The target is a dithiol-disulfide isomerase from Carnobacterium, possibly a single domain of it: MVERTKQVELFLFINPISHDSLKMEEEAFKFIDTYENNSQITIYPYHNTHTLYSYMIKNQLSFENATLWNNLHNDSYHLSLAFIAASIQGKKKGRRFLMDLQRKMMNQNELLSKDLVIDAAKKANLDVEMFLVDFHSTFVQKLFLSDQNFSQAMGIRETPSCLLVITDEEKKATLIENFITAEDLYQMV

The starting design is a 65-residue minibinder: MIRNISVEEFRQLLDFMEKVNELLKEFGPNMEKIMKAVKERGALPSDGEMAKKFEKLAKKLLESS

Folding the sequences together gives this model.
Amino acid sequence: MVERTKQVELFLFINPISHDSLKMEEEAFKFIDTYENNSQITIYPYHNTHTLYSYMIKNQLSFENATLWNNLHNDSYHLSLAFIAASIQGKKKGRRFLMDLQRKMMNQNELLSKDLVIDAAKKANLDVEMFLVDFHSTFVQKLFLSDQNFSQAMGIRETPSCLLVITDEEKKATLIENFITAEDLYQMV
Amino acid sequence: MIRNISVEEFRQLLDFMEKVNELLKEFGPNMEKIMKAVKERGALPSDGEMAKKFEKLAKKLLESS
């Protein structure tokens, strides 16, 4: 209560197809919902050969299976583009879109498809026609690459990662390259 | 793994990347117009090595296939 006057920003670097990333997103929002003042969260999809390899090892999947590798790559890539396209229409709408879709894929075992993406867009109250144009656009592809370049320049090596920035009297930026809970975040502010 | 990073360097990088994204929206993927605007609008930091790093990031983004 008293020590909750600090301005806090969370920057999450996530693998959009990973259950661990979804869980950390949920913990981050749990923290933000209970933190009273001046808190924000930003989500960066981060997908490359390393994060896909790490995901497959962690989930005991054979990275020698080229078909599985390609399917996981395509799902991660397209989910990232869809998230960015949704976010053009609003940061909160984009986050709602992403997490709704992730929950369906991971908690309800639904496969990523055009129908699933469109349903998530409708639930997030997006202009679906605009969203589909952006989703397939070169502009959104460039925004995705911008996110990758930013994450690499930040030195992000693992997903999920959380950058906790405190901007009150003692400016601090702490990068946590592990899963972190809302309680862990609360103890660090 | 938990480590501290420079708040100032983080803010400079974030601000730079946000400016590049705005120019992408304004000019599309027109590399010449974006790079000209980056230089003219003072979006590069004064530190020469950091400025080179940021310029390289923008070029990489614009030249990707």
């Amino acid at each position: 209560m008293v020590e909750r006057t600090k301005q806090v920003e969370l920057f999450l670097f996530i693998n959009p197809i990973s259950h661990d990333s979804l869980k950390m997103e949920e913990e981050a929002f749990k923290f933000i919902d209970t933190y009273e003042n001046n808190s924000q969260i930003t989500i960066y999809p981060y997908h490359n050969t390393h994060t896909l390899y790490s995901y497959m090892i962690k989930n005991q999947l054979s990275f020698e299976n080229a078909t599985l590798w390609n399917n996981l790559h395509n799902d991660s890539y397209h989910l990232s583009l869809a998230f960015i396209a949704a976010s053009i229409q609003g940061k909160k709408k984009g986050r709602r879109f992403l997490m709704d879709l992730q929950r369906k894929m991971m908690n309800q075992n639904e496969l990523l498809s055009k129908d699933l993406v469109i349903d998530a867009a409708k639930k997030a109250n997006l202009d679906v026609e605009m969203f589909l144009v952006d989703f397939h656009s070169t502009f959104v592809q460039k925004l995705f690459l911008s996110d990758q370049n930013f994450s690499q320049a930040m030195g992000i090596r693992e997903t999920p990662s959380c950058l906790l920035v405190i901007t009150d009297e003692e400016k601090k930026a702490t990068l946590i390259e592990n899963f972190i809970t809302a309680e862990d975040l609360y103890q660090m502010v | 793994m938990i480590r501290n990073i420079s708040v100032e360097e983080f803010r400079q990088l974030l601000d730079f990347m946000e400016k590049v994204n705005e120019l992408l929206k304004e000019f599309g993927p027109n590399m010449e117009k974006i790079m000209k605007a980056v230089k003219e609008r003072g979006a590069l930091p004064s530190d020469g090595e950091m400025a080179k790093k940021f310029e390289k990031l923008a070029k990489k983004l614009l030249e990707s296939s």

The site combines the target's helical surface from F139 to M154 with its neighbouring strands, including the stretch from K171 to I176. The binder lays a short N-terminal strand along that stretch and rests its first and third helices on the adjacent surface. All structures and outcomes here are computed, so each verdict reflects a predicted interface and no laboratory measurement. Mutations always refer to the binder.

The first mutant, I2K, changes a strand residue that packs against target I176. It outperforms the starting design in silico and becomes the running best. The lysine keeps I176 and also reaches target M188, while binder K60 gains contact with target N149. Lysine's long aliphatic stem plausibly covers more of this nonpolar patch while leaving its charge in solvent.

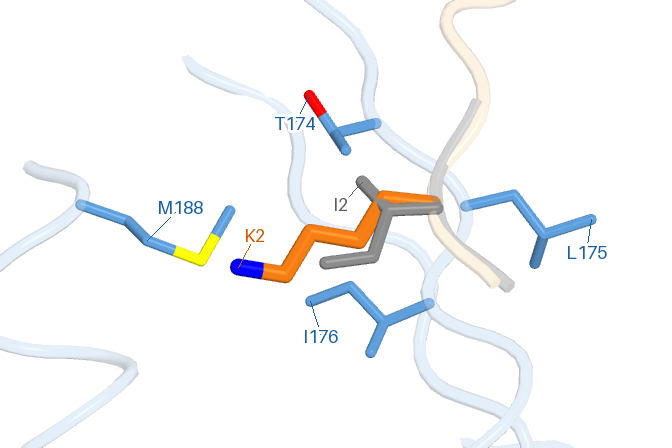
I2K near target I176 and M188, with the old side chain gray, the new one orange and target residues blue. Only one of the repeated predictions is pictured each time, with dashes for its possible hydrogen bonds; the description keeps to bonds found in a majority of the models.

In R11E/L13R/M17V/L57A, the original arginine forms a salt bridge with target E9. Binder L13 touches target F150, A153 and M154, binder M17 touches target S146 and F150, and binder L57 touches target A153. The predicted effect is strongly negative, and no reliable complex emerges. Charge reversal opposite E9 and disrupted hydrophobic packing could both contribute.

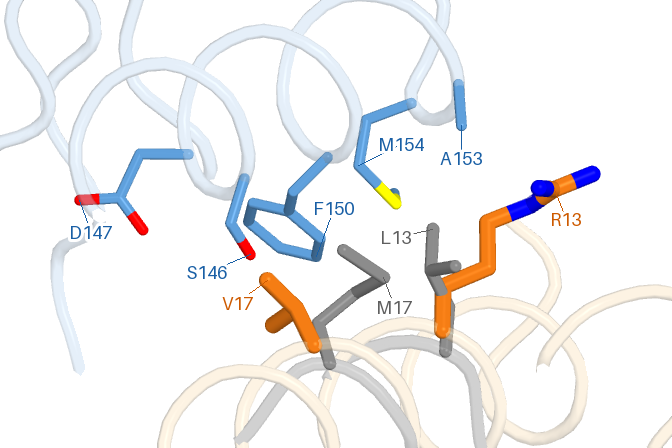
L13R and M17V beside target S146, F150, A153 and M154.

I5V/L13T/N21H/K60G alters L13 together with I5, which packs on target L163 and A173; N21, which meets target L143 and hydrogen-bonds to S146; and K60, which meets target N149 and hydrogen-bonds to Q152. The mutant scores far below the running best, and its placement is uncertain. Smaller side chains may leave gaps and forfeit polar contacts, although no single cause can be isolated.

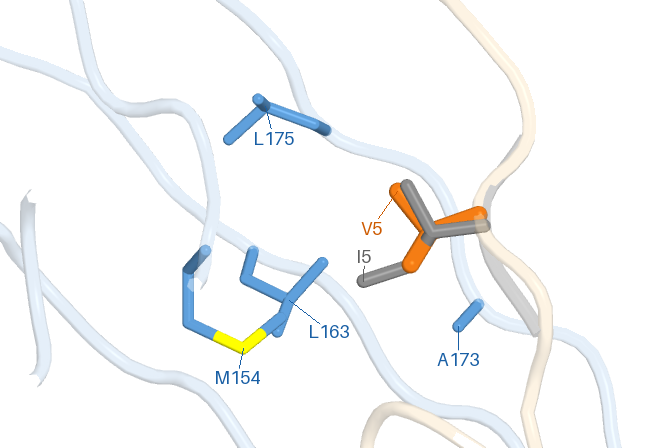
I5V among target M154, L163, A173 and L175.

L57V shortens a third-helix leucine that rests on target A153. This mutant underperforms in silico. Valine only grazes target N149 and A153, suggesting that its reach is too short in this background.

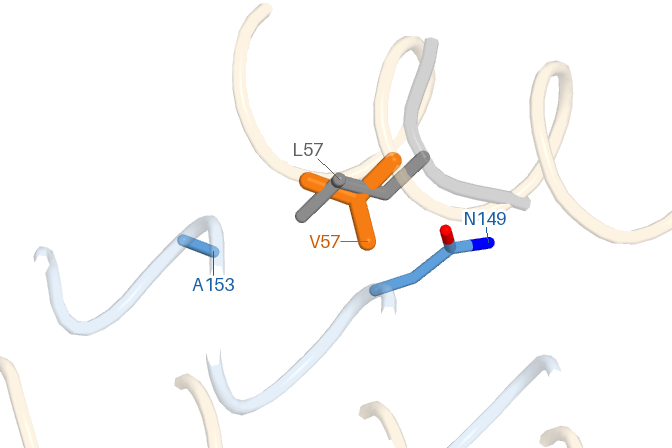
L57V opposite target N149 and A153.

R3D/L14N/L24F/K60I changes K60 and three further interface residues. Binder R3 forms a salt bridge with target E177, hydrogen-bonds to the backbones of G155 and L175, and packs on L175. Binder L14 lies against target F11 and F150, and binder L24 against target F139 and K142. The mutant is expected to reduce affinity sharply, and the model cannot place it with confidence. An acid facing E177 and an amide facing aromatic rings are both plausible liabilities.

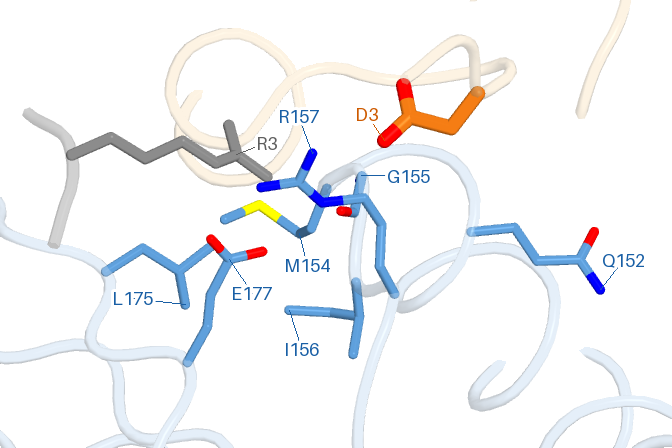
R3D, superposed on the earlier design's pose, near target G155, R157, L175 and E177.

V7I/L13Q/M17Q/K25M replaces L13 and M17, both on target F150, along with V7, which lies on target K171, K172 and A173, and K25, which lies on target F139. It scores far below the running best, with no dependable binding mode. The two glutamines may suit the nonpolar surface poorly, but their effect cannot be separated from the other mutations.

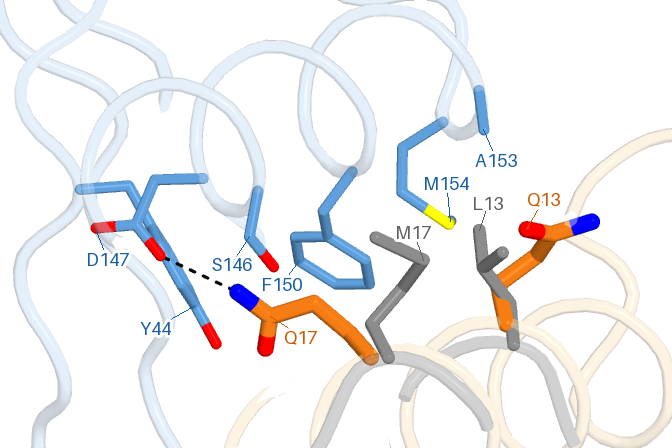
L13Q and M17Q near target S146, F150, A153 and M154.

L13R alone exchanges the leucine on target F150, A153 and M154 for arginine. The predicted effect is strongly negative, leaving no credible pose. A large charged group probably cannot be accommodated in this hydrophobic patch, and this mutation would suffice to explain the result for R11E/L13R/M17V/L57A.

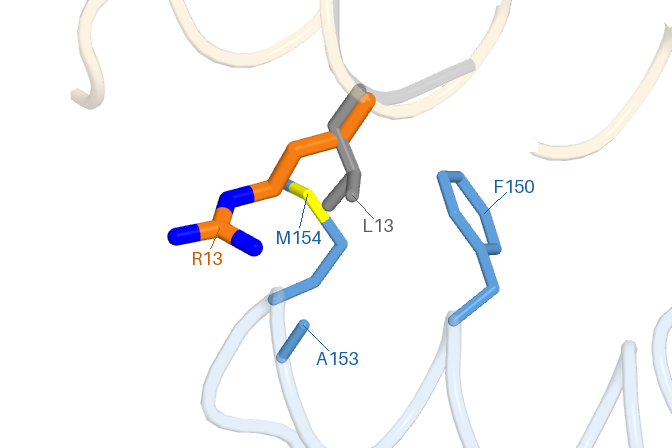
L13R against target F150, A153 and M154.

I5L substitutes an isomer for the isoleucine that packs on target L163 and A173 and forms a backbone hydrogen bond with A173. The mutant underperforms severely in silico and yields no trustworthy complex. Since size and hydrophobicity are conserved, shape is the likely issue: isoleucine's β-branching favors an extended backbone and may fit this space more precisely.

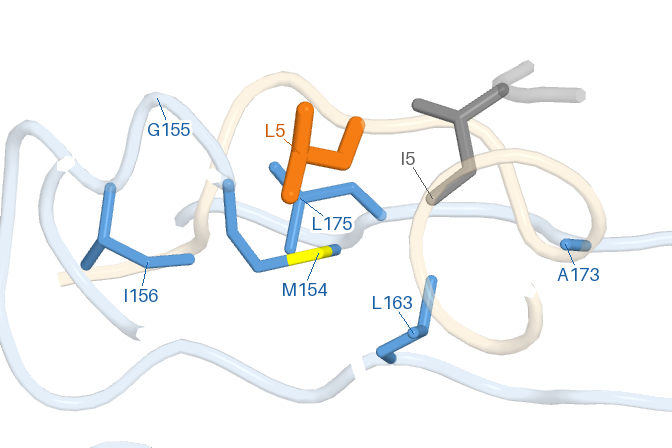
I5L, superposed on the earlier design's pose, among target M154, L163, A173 and L175.

M1W/L13I/L61E/S64Q spans the chain. Besides L13, it changes M1, which pairs with the backbone of target E177 and touches N178; L61, which packs on target K142, L145 and S146; and S64, which like L61 hydrogen-bonds to target K142. It scores far below the running best, and the pose is unresolved. Altered branching at position 13 or charge beside target L145 could be responsible, among other causes.

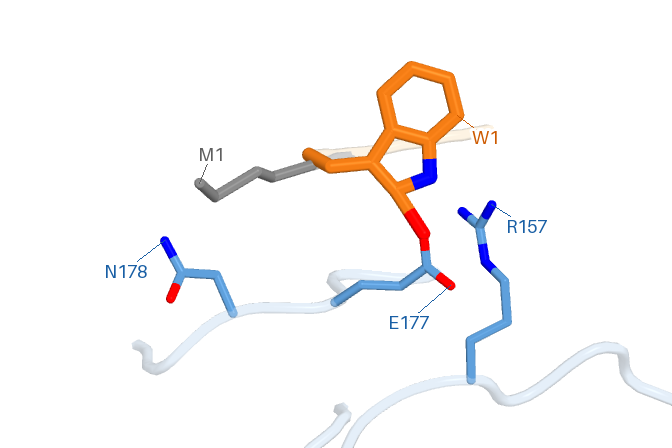
M1W near target R157, E177 and N178.

I5L/R11S/N21T/S64Q combines the isoleucine swap beside target L163 with changes to the binder's polar partners for target E9, S146 and K142, respectively. A large reduction in affinity is expected, and no confident arrangement is found. I5L has this effect by itself, so little can be inferred about the others.

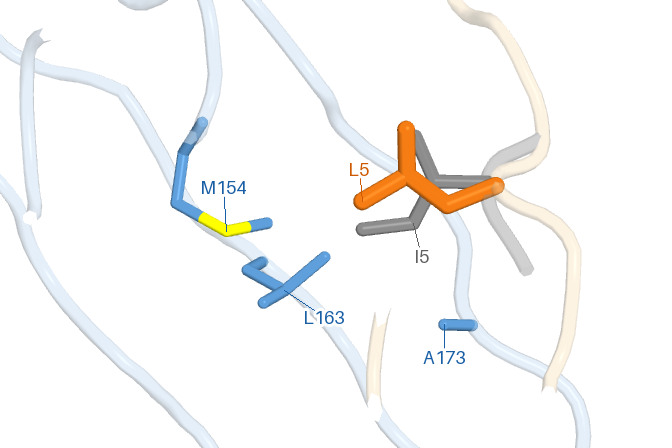
I5L beside target M154, L163 and A173.

R3L replaces the arginine that bridges to target E177 and hydrogen-bonds to the backbone of G155. The predicted effect is strongly negative. Leucine retains only packing on target L175. Binder I5 trades target L163 for M154, binder K2 loses target I176, and binder M1 loses its backbone bond to target E177. Arginine thus appears to anchor the whole strand, despite the like charge of target R157 nearby.

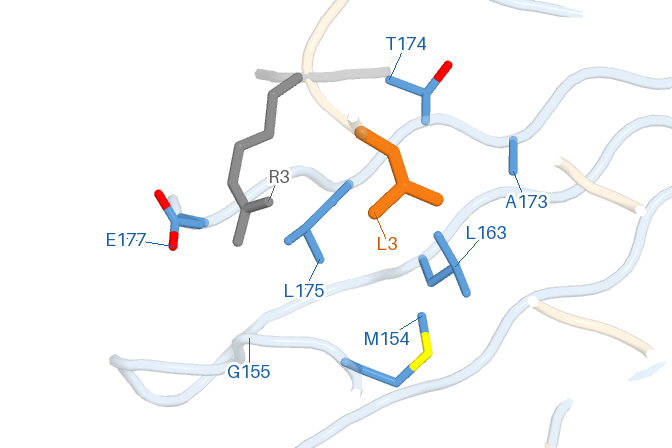
R3L near target G155, L175 and E177.

K2A/V7L/R11G/L61V changes K2 on target I176 and M188, V7 on target K171 to A173, R11 opposite target E9, and L61 on target K142, L145 and S146. The mutant scores far below the running best and cannot be positioned reliably. Lost packing, a missing salt bridge and a helix-weakening glycine are all candidate explanations.

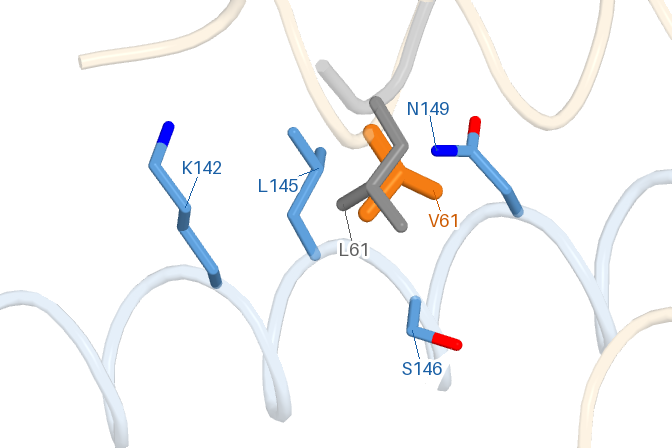
L61V beside target K142, L145, S146 and N149.

K60L/L61Y/S64E/S65E remodels the C-terminus, where K60 hydrogen-bonds to target Q152, L61 and S64 hydrogen-bond to target K142, and S65 only brushes it. This mutant underperforms in silico. Binder L60 retains target N149, binder Y61 packs on target S146 and N149 and hydrogen-bonds to S146, and binder E64 meets target L145. Neither glutamate forms a salt bridge with K142, so the new contacts may not repay the lost hydrogen bonds.

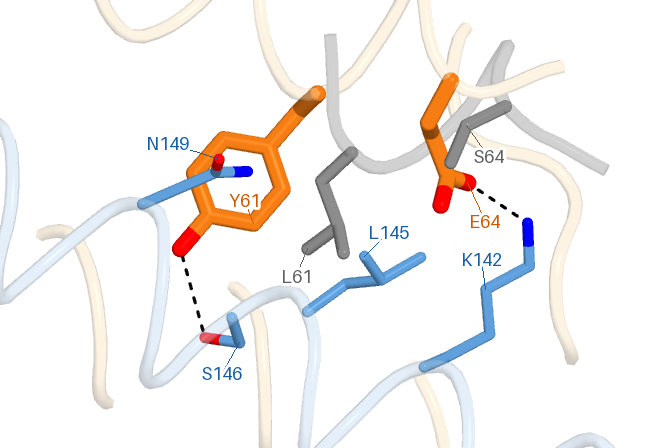
L61Y and S64E near target K142, L145, S146 and N149.

In N4D/M31K/A43L/L57V, the original N4 hydrogen-bonds to target T174 and L57 rests on target A153, while M31 and A43 make no persistent target contact. The predicted effect is positive, and this mutant becomes the running best. Aspartate keeps the T174 bond, valine now packs on target N149, and binder K53 gains a hydrogen bond to the backbone of target A153, although binder S64 loses its backbone bond to target K142. Because L57V alone is unfavorable, the gain presumably depends on its companions, possibly through a shift in helix packing.

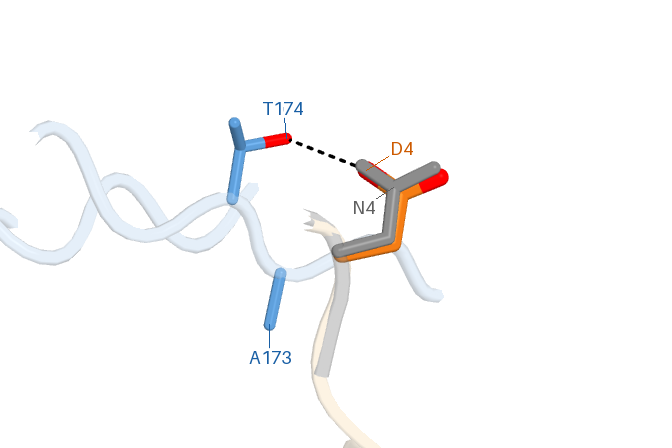
N4D beside target A173 and T174.

S65N changes the terminal serine, which has only a glancing contact with target K142. The mutant scores about level with the running best and is not retained. Asparagine is similarly peripheral, consistent with a tolerant chain end, and the loss of binder D4's bond to target T174 has no evident cost.

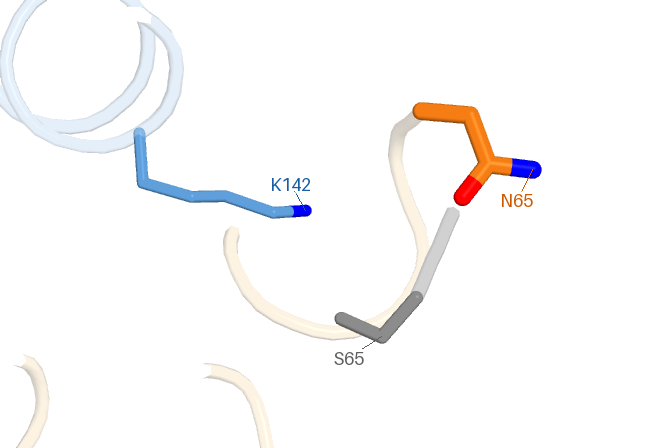
S65N near target K142, with the old binder superposed on the new pose.

Q12A/P29G/A58L/S65N pairs that terminal mutation with changes at P29, which packs on target K142, and at Q12 and A58, which have no steady partner on the target. The mutant is expected to enhance affinity and becomes the running best. Binder G29 and N65 touch the target only lightly. Binder L61 gains target N149 and binder S64 gains target L145, while some packing by binder I5 and K60 is lost, along with L61's bond to target K142. These exchanges do not clearly explain the gain, which may arise within the binder's own fold.

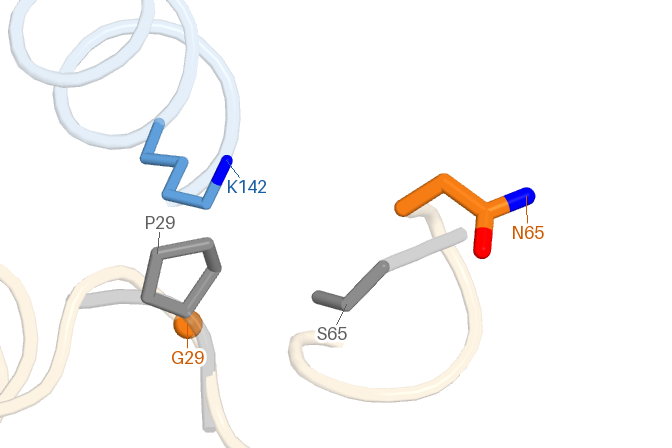
P29G and S65N around target K142.

K2R/D4I/L24Y/K25Q alters K2 on target I176 and M188, D4 at target T174, L24 on target K142, and K25 on target F139. It scores far below the running best. Arginine keeps only I176, isoleucine trades the T174 bond for packing on target K172, tyrosine skims target L145 and N149, and glutamine moves to target K142. Binder R3 also loses its bond to target G155 and its packing on L175, suggesting a disturbed strand anchor, though no one mutation can be blamed.

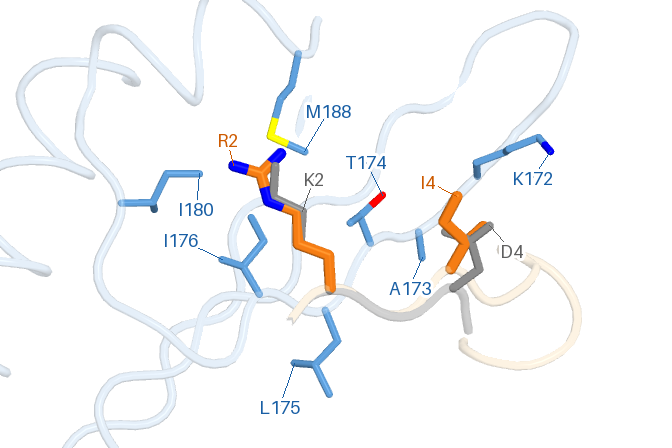
K2R and D4I near target K172, T174, I176 and M188.

The best design overall carries I2K/N4D/Q12A/P29G/M31K/A43L/L57V/A58L/S65N and far outperforms the start in silico, with a confidently predicted interface: MKRDISVEEFRALLDFMEKVNELLKEFGGNKEKIMKAVKERGLLPSDGEMAKKFEKVLKKLLESN

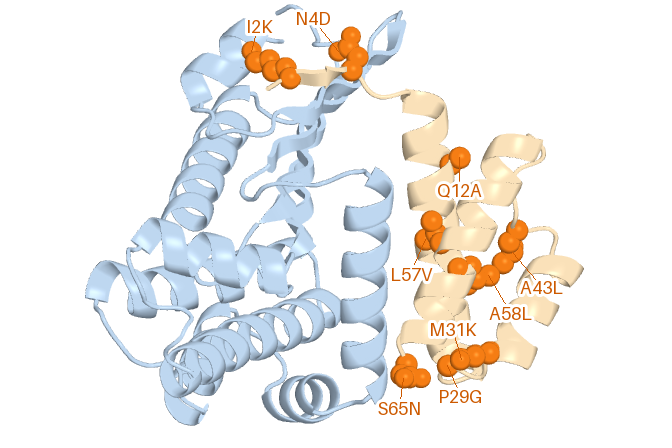
The final complex, with the target pale blue, the binder pale orange and side chains that differ from the start as orange spheres.

The predictions favor a binder whose N-terminal segment pairs with the target backbone at A173, L175 and E177. It should offer lysine at position 2 over target I176 and M188, arginine at 3 for target E177 and G155, and isoleucine at 5 against target L163. On the first helix, they favor leucine at 13 within a hydrophobic face, completed by F10, L14 and M17, that covers target F11, F150 and M154. Binder R11, N21 and K60 supply polar partners for target E9, S146 and Q152, while binder V7 and L61 pack at the margins, although none of these is tested singly. The clearest things to avoid are leucine at 3 or 5 and arginine at 13, and shortening position 57 is tolerated only alongside other changes. The modelled gains come from preserving this central interface while adjusting its edges and the binder's own scaffold.